# Minibinder design against a Rhizobiaceae JAB domain-containing protein

Target, a JAB domain-containing protein from Rhizobiaceae (possibly a single domain of it): MDNIVLEWQPAKFVLIHLDCLKKMSRYTRGSERDREAGGIFLGNYRGLHTEITAITEPLPLDRRGRFVFDRNDPGHHQAARSAWTRSGRTTTFTGEWHTHPEDVPFPSSVDLGTWAELVKKSVDPLTFIILGWRSNWYGVGHGGRIYPARPVS

Starting binder: MLSKKQLLKLIRRAESYIEQLISRAKKSTTRQFLQKKLSSLYRLQRSVENGKNLDEAWSIIPDILTEAENKFLADNGNDDDFDFFFDFDDDD

Structure prediction before any mutation:
Amino acid sequence: MDNIVLEWQPAKFVLIHLDCLKKMSRYTRGSERDREAGGIFLGNYRGLHTEITAITEPLPLDRRGRFVFDRNDPGHHQAARSAWTRSGRTTTFTGEWHTHPEDVPFPSSVDLGTWAELVKKSVDPLTFIILGWRSNWYGVGHGGRIYPARPVS
Amino acid sequence: MLSKKQLLKLIRRAESYIEQLISRAKKSTTRQFLQKKLSSLYRLQRSVENGKNLDEAWSIIPDILTEAENKFLADNGNDDDFDFFFDFDDDD
Repeated sequence: MDNIVLEWQPAKFVLIHLDCLKKMSRYTRGSERDREAGGIFLGNYRGLHTEITAITEPLPLDRRGRFVFDRNDPGHHQAARSAWTRSGRTTTFTGEWHTHPEDVPFPSSVDLGTWAELVKKSVDPLTFIILGWRSNWYGVGHGGRIYPARPVS
Repeated sequence: MLSKKQLLKLIRRAESYIEQLISRAKKSTTRQFLQKKLSSLYRLQRSVENGKNLDEAWSIIPDILTEAENKFLADNGNDDDFDFFFDFDDDD
């Protein structure tokens, strides 16, 4: 099992570290699979290319349910700020993830609305992942648009 | 860490992309710049095939792609039609 590279526009890539994938996939299995989980991506940019090196996971003040994940805990933002400081201002917020309790996920209108607001505030591409039970949905938001992405396997 | 197989796939996609930029470049000086970037990818490809530069390849590929695209856009402008014609469905 290896890292994943996504392509969201011709020759524009997102590298996702294996450890991040393993942590996220935990929430699509067993007793965790029936309520939504989520967090943020932390990583580095090289132009329009992203390397995702860490994630946050659900925290005590987050709202979790079968059809909802609200990232309310301030720990997510604090993790991004801490990563920025500790890395000498290179590691930053690069996107977000959450799960859907279903086989093949697609973003809802609420997901798209939330992401559109994040993309408006960011000059860098933002990576979005929804993990389902059998497959994942991948996308990247940039320049006021959200592009579907696919693995370069 | 990306495997040799993964790195070679990324390099080949990067080569194909720069070849498309070369074919659409309007100026010979732009094409010359892009040919130099393509040559750099060929050298990286040979190195990776020989098991070398595996740790560095990820950072080299985005840097070459960024330089190539920035030069192309600076010399050819923002051609909206170009963006719509680029095909994501290359499954090869």

All structures and outcomes here are computed predictions, not experimental measurements.

Design 1. Changing the binder's tyrosine 17 to valine and proline 62 to glutamine decreases predicted affinity. Val17, in helix 1, still rests on the target's Pro10 and Ala11, and Gln62, in helix 3, on its Arg46 and His49. Binder Trp58 stops packing against target Glu51, while binder Arg13 gains packing against target Glu7. The loss cannot be assigned to either substitution alone.

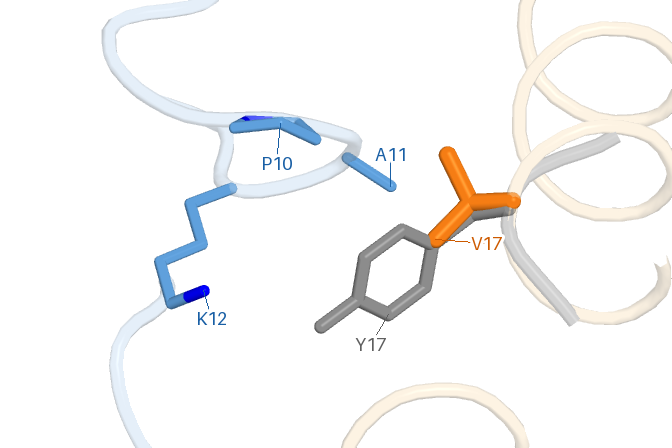
Tyrosine 17 to valine near target Pro10, Ala11 and Lys12, with the old side chain gray, the new one orange and target residues blue. In every panel, a dashed line is a polar contact in that particular model; the discussion ignores those that don't recur across predictions.

Design 2. Phenylalanine 84 to leucine leaves the ranking about the same. Neither side chain at this loop position holds a steady contact with the target, which probably explains the tolerance.

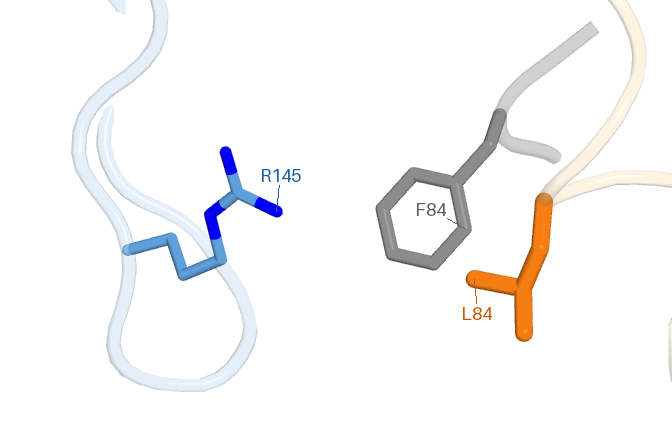
Phenylalanine 84 to leucine, with target Arg145.

Design 3. With threonine 66 to tyrosine and aspartate 90 to glutamine, the binder comes out far behind in the prediction. Thr66 in helix 3 grazes the target's Arg46, Gly47 and His49, and loop residue Asp90 grazes its Arg150. Neither replacement keeps a steady contact, and binder Leu65 loses target Phe13. A bulky tyrosine may disturb how helix 3 sits, though its effect is not isolated.

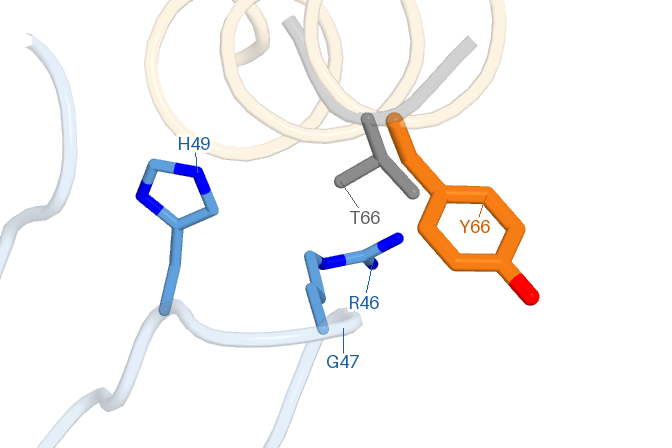
Threonine 66 to tyrosine, with target Arg46, Gly47 and His49.

Design 4. Tyrosine 17 to phenylalanine ranks level with the running best, still the starting binder. Both rings lie against the target's Pro10 and Ala11, suggesting that this nonpolar patch has little need for the hydroxyl.

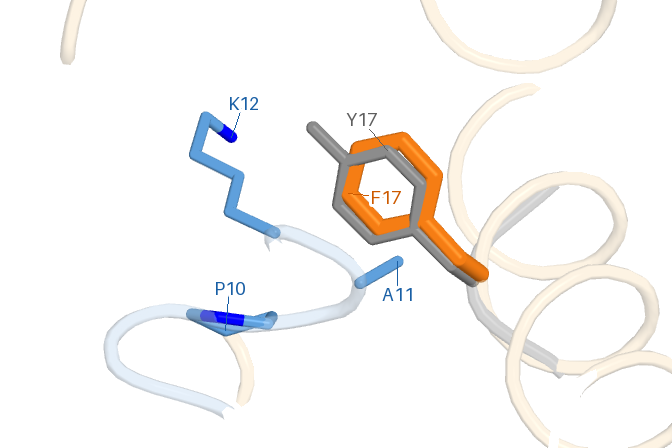
Tyrosine 17 to phenylalanine, with target Pro10, Ala11 and Lys12.

Design 5. Aspartate 63 to tryptophan and leucine 65 to tyrosine together decrease predicted affinity sharply. In helix 3 of the running best, Asp63 forms a salt bridge with target Arg46, and Leu65 nestles against target Ala11, Phe13 and His49. The variant cannot be placed reliably on the target. Losing the charge pair or crowding the leucine's site could each be responsible.

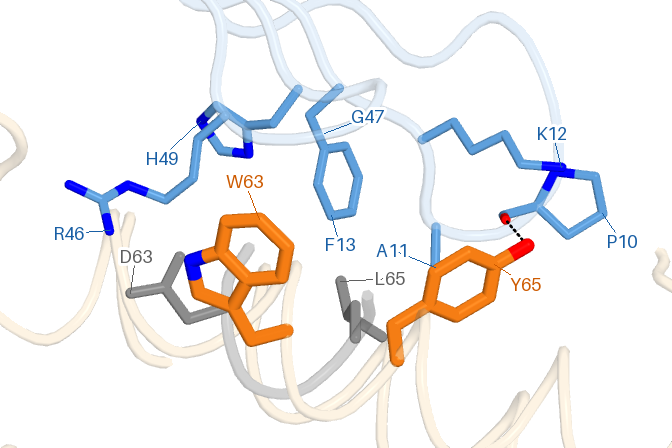
Leucine 65 to tyrosine and aspartate 63 to tryptophan, with target Pro10, Ala11, Lys12, Phe13, Arg46, Gly47 and His49.

Design 6. Combining aspartate 63 to glutamate with threonine 66 to arginine ranks much worse. Glu63 keeps the negative charge but loses the salt bridge to target Arg46, and binder Arg66 only brushes target Gly47. The bridge may depend on aspartate's shorter reach, or the new arginine may repel the target's.

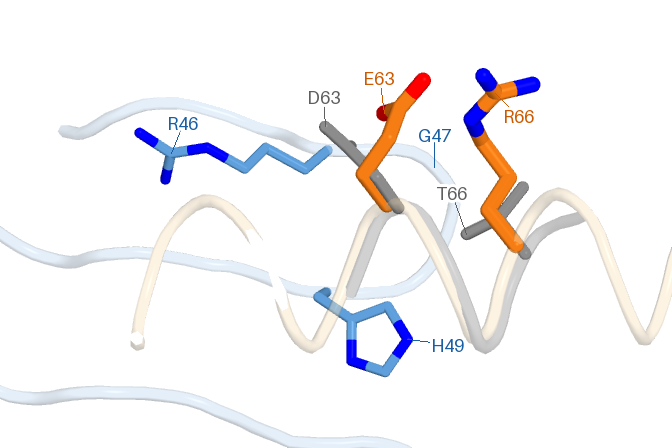
Threonine 66 to arginine and aspartate 63 to glutamate, with target Arg46, Gly47 and His49.

Design 7. Asparagine 53 to lysine increases predicted affinity, and this design becomes the running best. Neither residue at this loop position makes steady contact with the target, so the contacts do not explain the gain. Lys53 is carried forward.

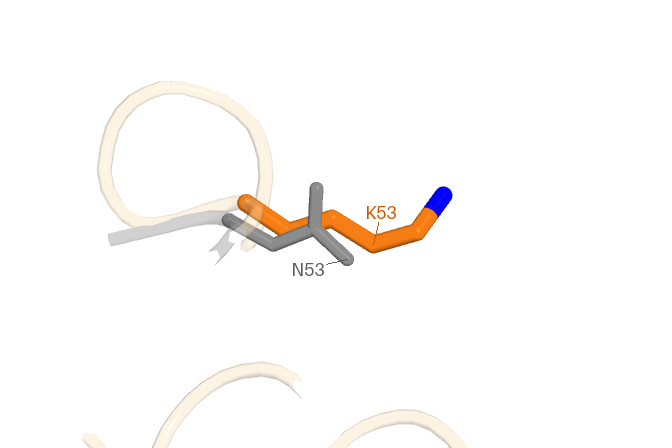
Asparagine 53 to lysine, with no target residue near enough to draw.

Design 8. Tyrosine 17 to phenylalanine, now alongside Lys53, makes no clear difference to the ranking. In this background Tyr17 also hydrogen-bonds to target Lys12. Phenylalanine gives up that bond but stays on target Pro10 and Ala11, while binder Phe86 loses its contact with Pro10. Both lost interactions appear dispensable.

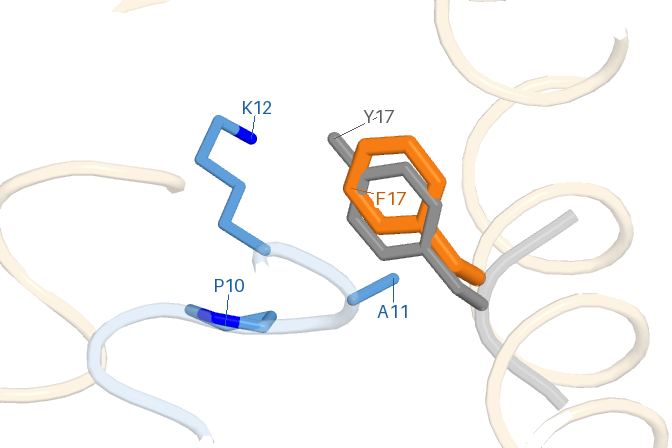
Tyrosine 17 to phenylalanine beside target Pro10, Ala11 and Lys12.

Design 9. After methionine 1 to serine, predicted affinity is essentially unchanged. The binder's first residue no longer packs against the target's Leu15 and His17, but it keeps its hydrogen bond to target Asn3. That bond uses the binder's backbone, so it can survive a change of side chain.

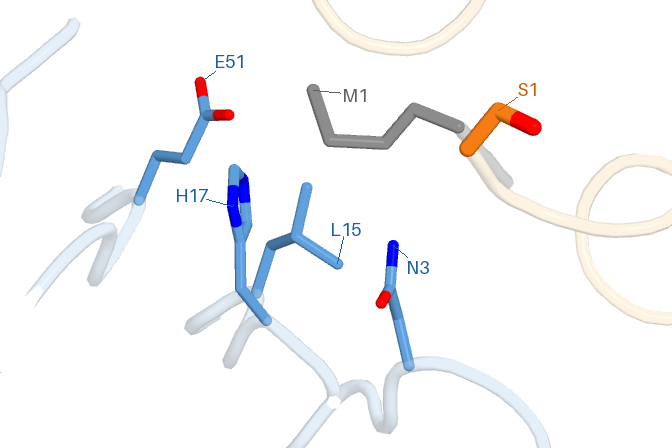
Methionine 1 to serine, with target Asn3, Leu15, His17 and Glu51.

Design 10. Tryptophan 58 to phenylalanine, paired with serine 59 to asparagine, comes out far behind in the prediction. In helix 3, Phe58 still meets target Phe13 and Leu15, but the smaller ring has no NH and loses both the packing and the hydrogen bond with target Glu51. Asn59 stays against target Arg46 and adds a hydrogen bond to it. Binder Met1 and Phe86 lose target His17 and Pro10, respectively. Removing the large indole is a plausible cause, although Asn59 may contribute.

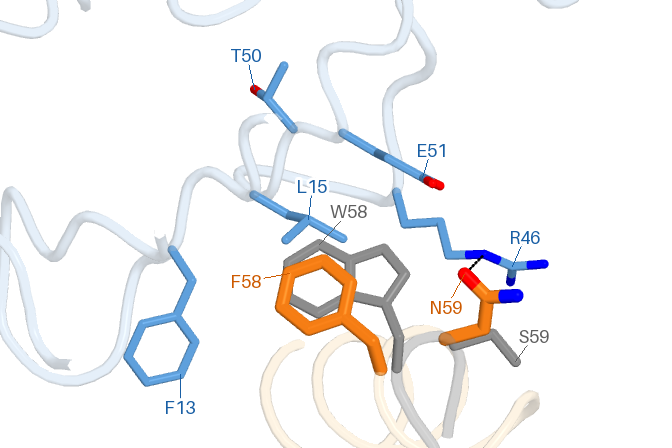
Tryptophan 58 to phenylalanine and serine 59 to asparagine, with target Phe13, Leu15, Arg46, Thr50 and Glu51.

Design 11. Lysine 9 to valine and serine 59 to tryptophan together rank about even with the running best. Lys9 in helix 1 lies against target Val152 and Ser153 and hydrogen-bonds to the Val152 backbone. Valine keeps only Ser153, and binder Leu10 also loses Val152. Trp59 retains target Arg46 and reaches target Glu51. These changes may cancel, or each may matter little.

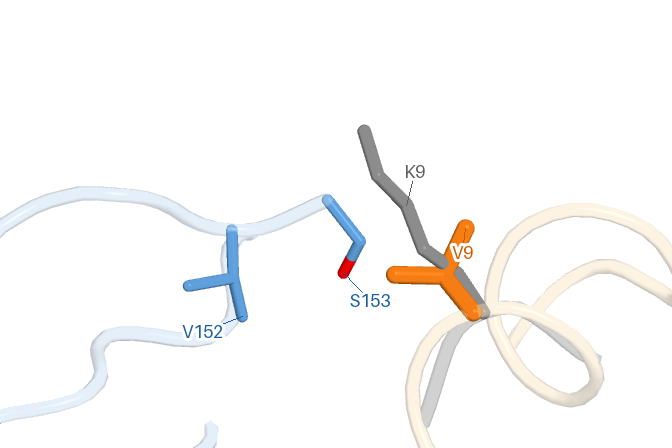
Lysine 9 to valine, with target Val152 and Ser153.

Design 12. With leucine 10 to glutamine and phenylalanine 86 to methionine, predicted affinity decreases greatly. Leu10 in helix 1 sits among the target's Val5, Phe13 and Val152, and loop residue Phe86 touches its Pro10. No dependable binding arrangement emerges for the variant. A polar amide would suit the leucine's hydrophobic surroundings poorly, but the two substitutions are not separated.

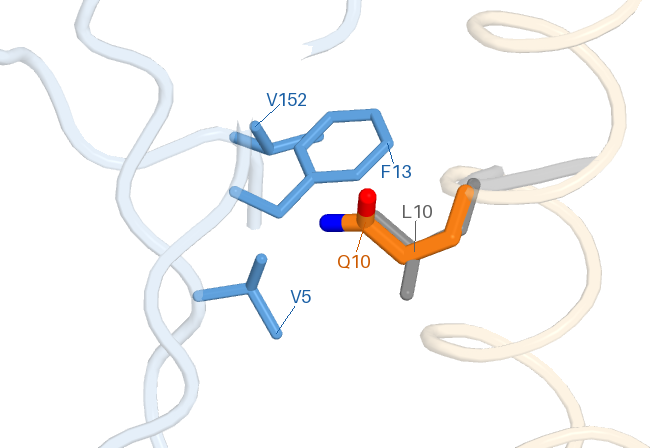
Leucine 10 to glutamine, overlaid on the earlier design's pose, with target Val5, Phe13 and Val152.

Design 13. Methionine 1 to tyrosine plus lysine 9 to phenylalanine comes out roughly level in the prediction. Tyr1 keeps the backbone bond to target Asn3 but loses target Leu15 and His17. Phe9 rests on target Val152 without lysine's hydrogen bond or its contact with Ser153. Binder Leu10 loses Val152, and binder Arg13 gains target Phe13. Both substituted positions again look permissive.

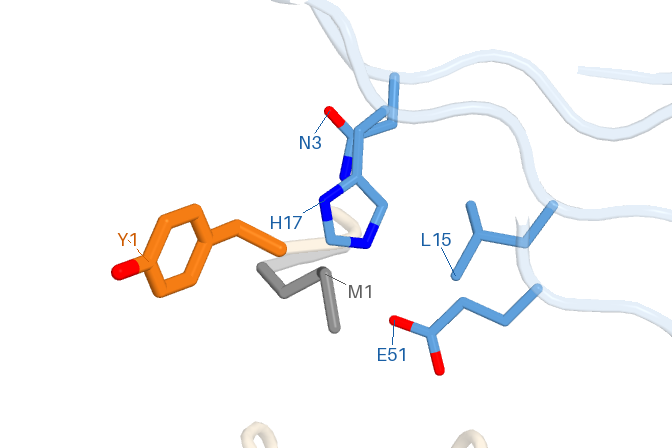
Methionine 1 to tyrosine, with target Asn3, Leu15, His17 and Glu51.

Design 14. Proline 62 to leucine leaves predicted affinity about where it is. Leucine covers the same target residues, Arg46 and His49. Nearby, binder Trp58 trades packing on target Glu51 for target Val5, and binder Ser59 exchanges its packing on Arg46 for a backbone hydrogen bond, with no evident net benefit.

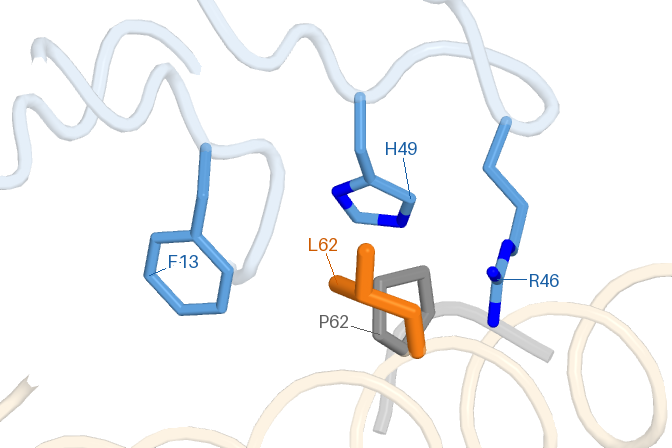
Proline 62 to leucine, with target Phe13, Arg46 and His49.

Design 15. A binder carrying leucine 2 to glycine and leucine 65 to tyrosine ranks much worse. Its position on the target is too uncertain to read new contacts. Glycine removes the loop side chain that covers target Val5 and Leu15, and tyrosine may be too large for the site formed by target Ala11, Phe13 and His49. Design 5 also contains Tyr65 and fares similarly, but neither tests it alone.

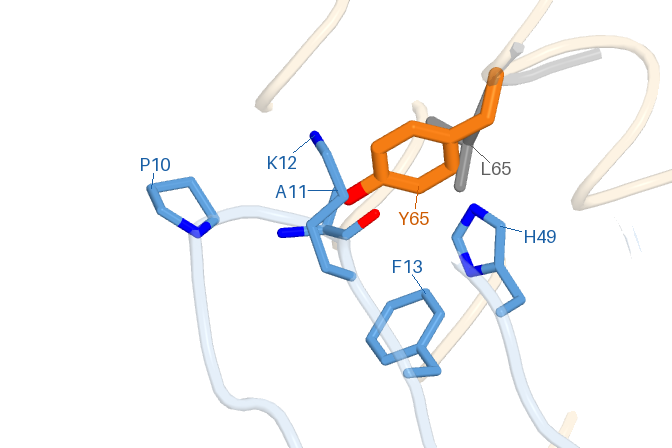
Leucine 65 to tyrosine, overlaid on the earlier design's pose, with target Pro10, Ala11, Lys12, Phe13 and His49.

Design 16. Glutamate 69 to asparagine decreases predicted affinity. Glu69 in helix 3 forms a salt bridge with target Lys12, whereas the shorter, neutral asparagine makes no lasting contact. Binder Tyr17 also loses its hydrogen bond to Lys12, and new packing of binder Arg13 against target Glu7 and Phe13 does not compensate. This single substitution points to the value of an acid facing Lys12.

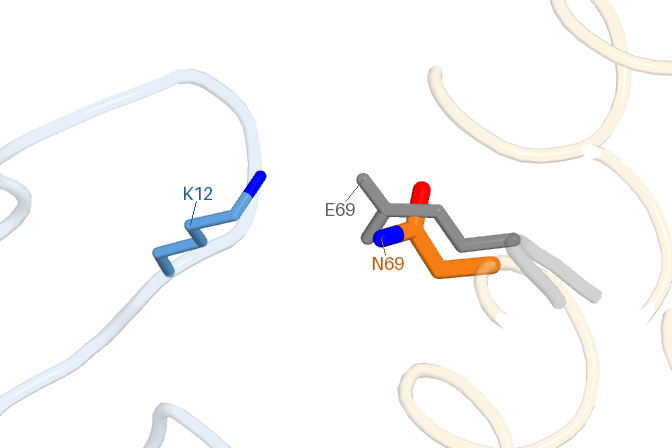
Glutamate 69 to asparagine, with target Lys12.

Design 17. Serine 3 to threonine with proline 62 to valine comes out ahead in the prediction, and both join Lys53 in the running best. Loop residue Thr3 lightly touches target Asp2, where serine has no steady contact. Val62 stays on target Arg46 and His49, and binder Asp63 now packs against Arg46 as well as pairing with its charge. Valine may seat helix 3 better, but removing proline is not sufficient in design 14, and Thr3 may contribute.

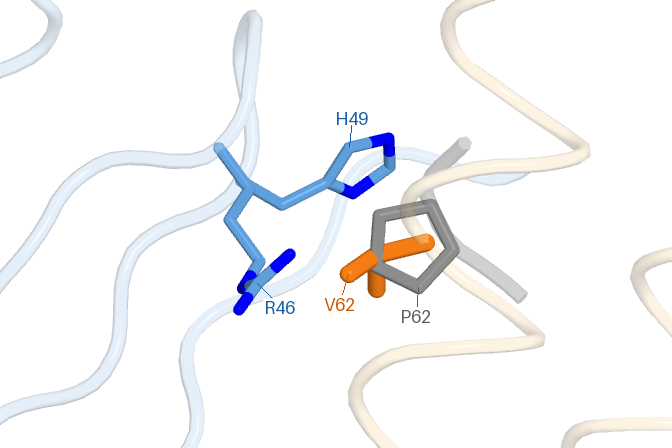
Proline 62 to valine, with target Arg46 and His49.

Design 18. Lysine 9 to leucine ranks about the same as the running best and is not kept. Leucine loses the hydrogen bond to the backbone of target Val152 but lies against both Val152 and Ser153. As in designs 11 and 13, that bond seems unnecessary.

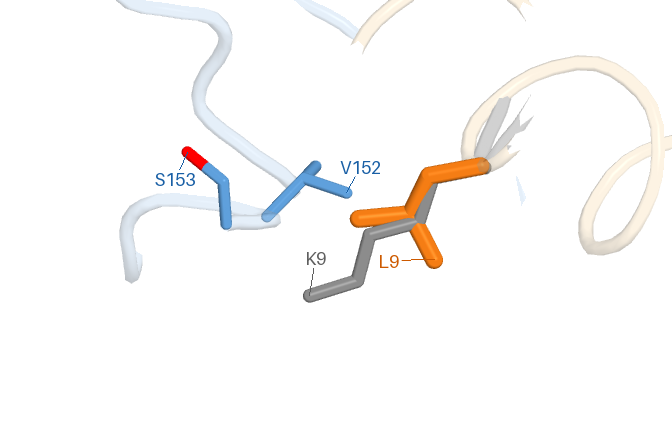
Lysine 9 to leucine, with target Val152 and Ser153.

The overall best is design 17, which carries serine 3 to threonine, asparagine 53 to lysine and proline 62 to valine. It ranks far better than the starting binder, and its interface is predicted with confidence.

Final binder: MLTKKQLLKLIRRAESYIEQLISRAKKSTTRQFLQKKLSSLYRLQRSVENGKKLDEAWSIIVDILTEAENKFLADNGNDDDFDFFFDFDDDD

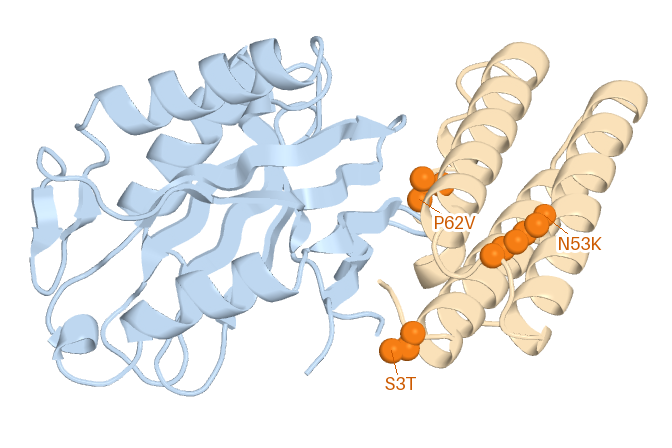
The final complex, with the target pale blue, the binder pale orange and the side chains that differ from the start as orange spheres.

The predictions favor a binder that covers the target's hydrophobic strand residues Val5, Phe13 and Leu15, along with neighboring Pro10 and Ala11. Binder Leu2, Leu10, Trp58 and Leu65 supply much of this cover, although the evidence for each comes from paired substitutions. Either tyrosine or phenylalanine serves at binder position 17, and valine at 62, against target Arg46 and His49, features in the best design.

Around this patch, the favored designs pair opposite charges: binder Glu69 with target Lys12, binder Asp63 with target Arg46, and binder Arg13 with target Glu7. Only Glu69 is tested alone, and Arg13 is never varied. Binder positions 1, 9 and 84 tolerate the replacements tried.

The predictions disfavor losing the acid at binder position 69. They also disfavor combinations that put glycine at 2, a polar side chain at 10, a smaller ring at 58, tyrosine at 65 or a bulky residue at 66, or that replace Asp63, even with glutamate.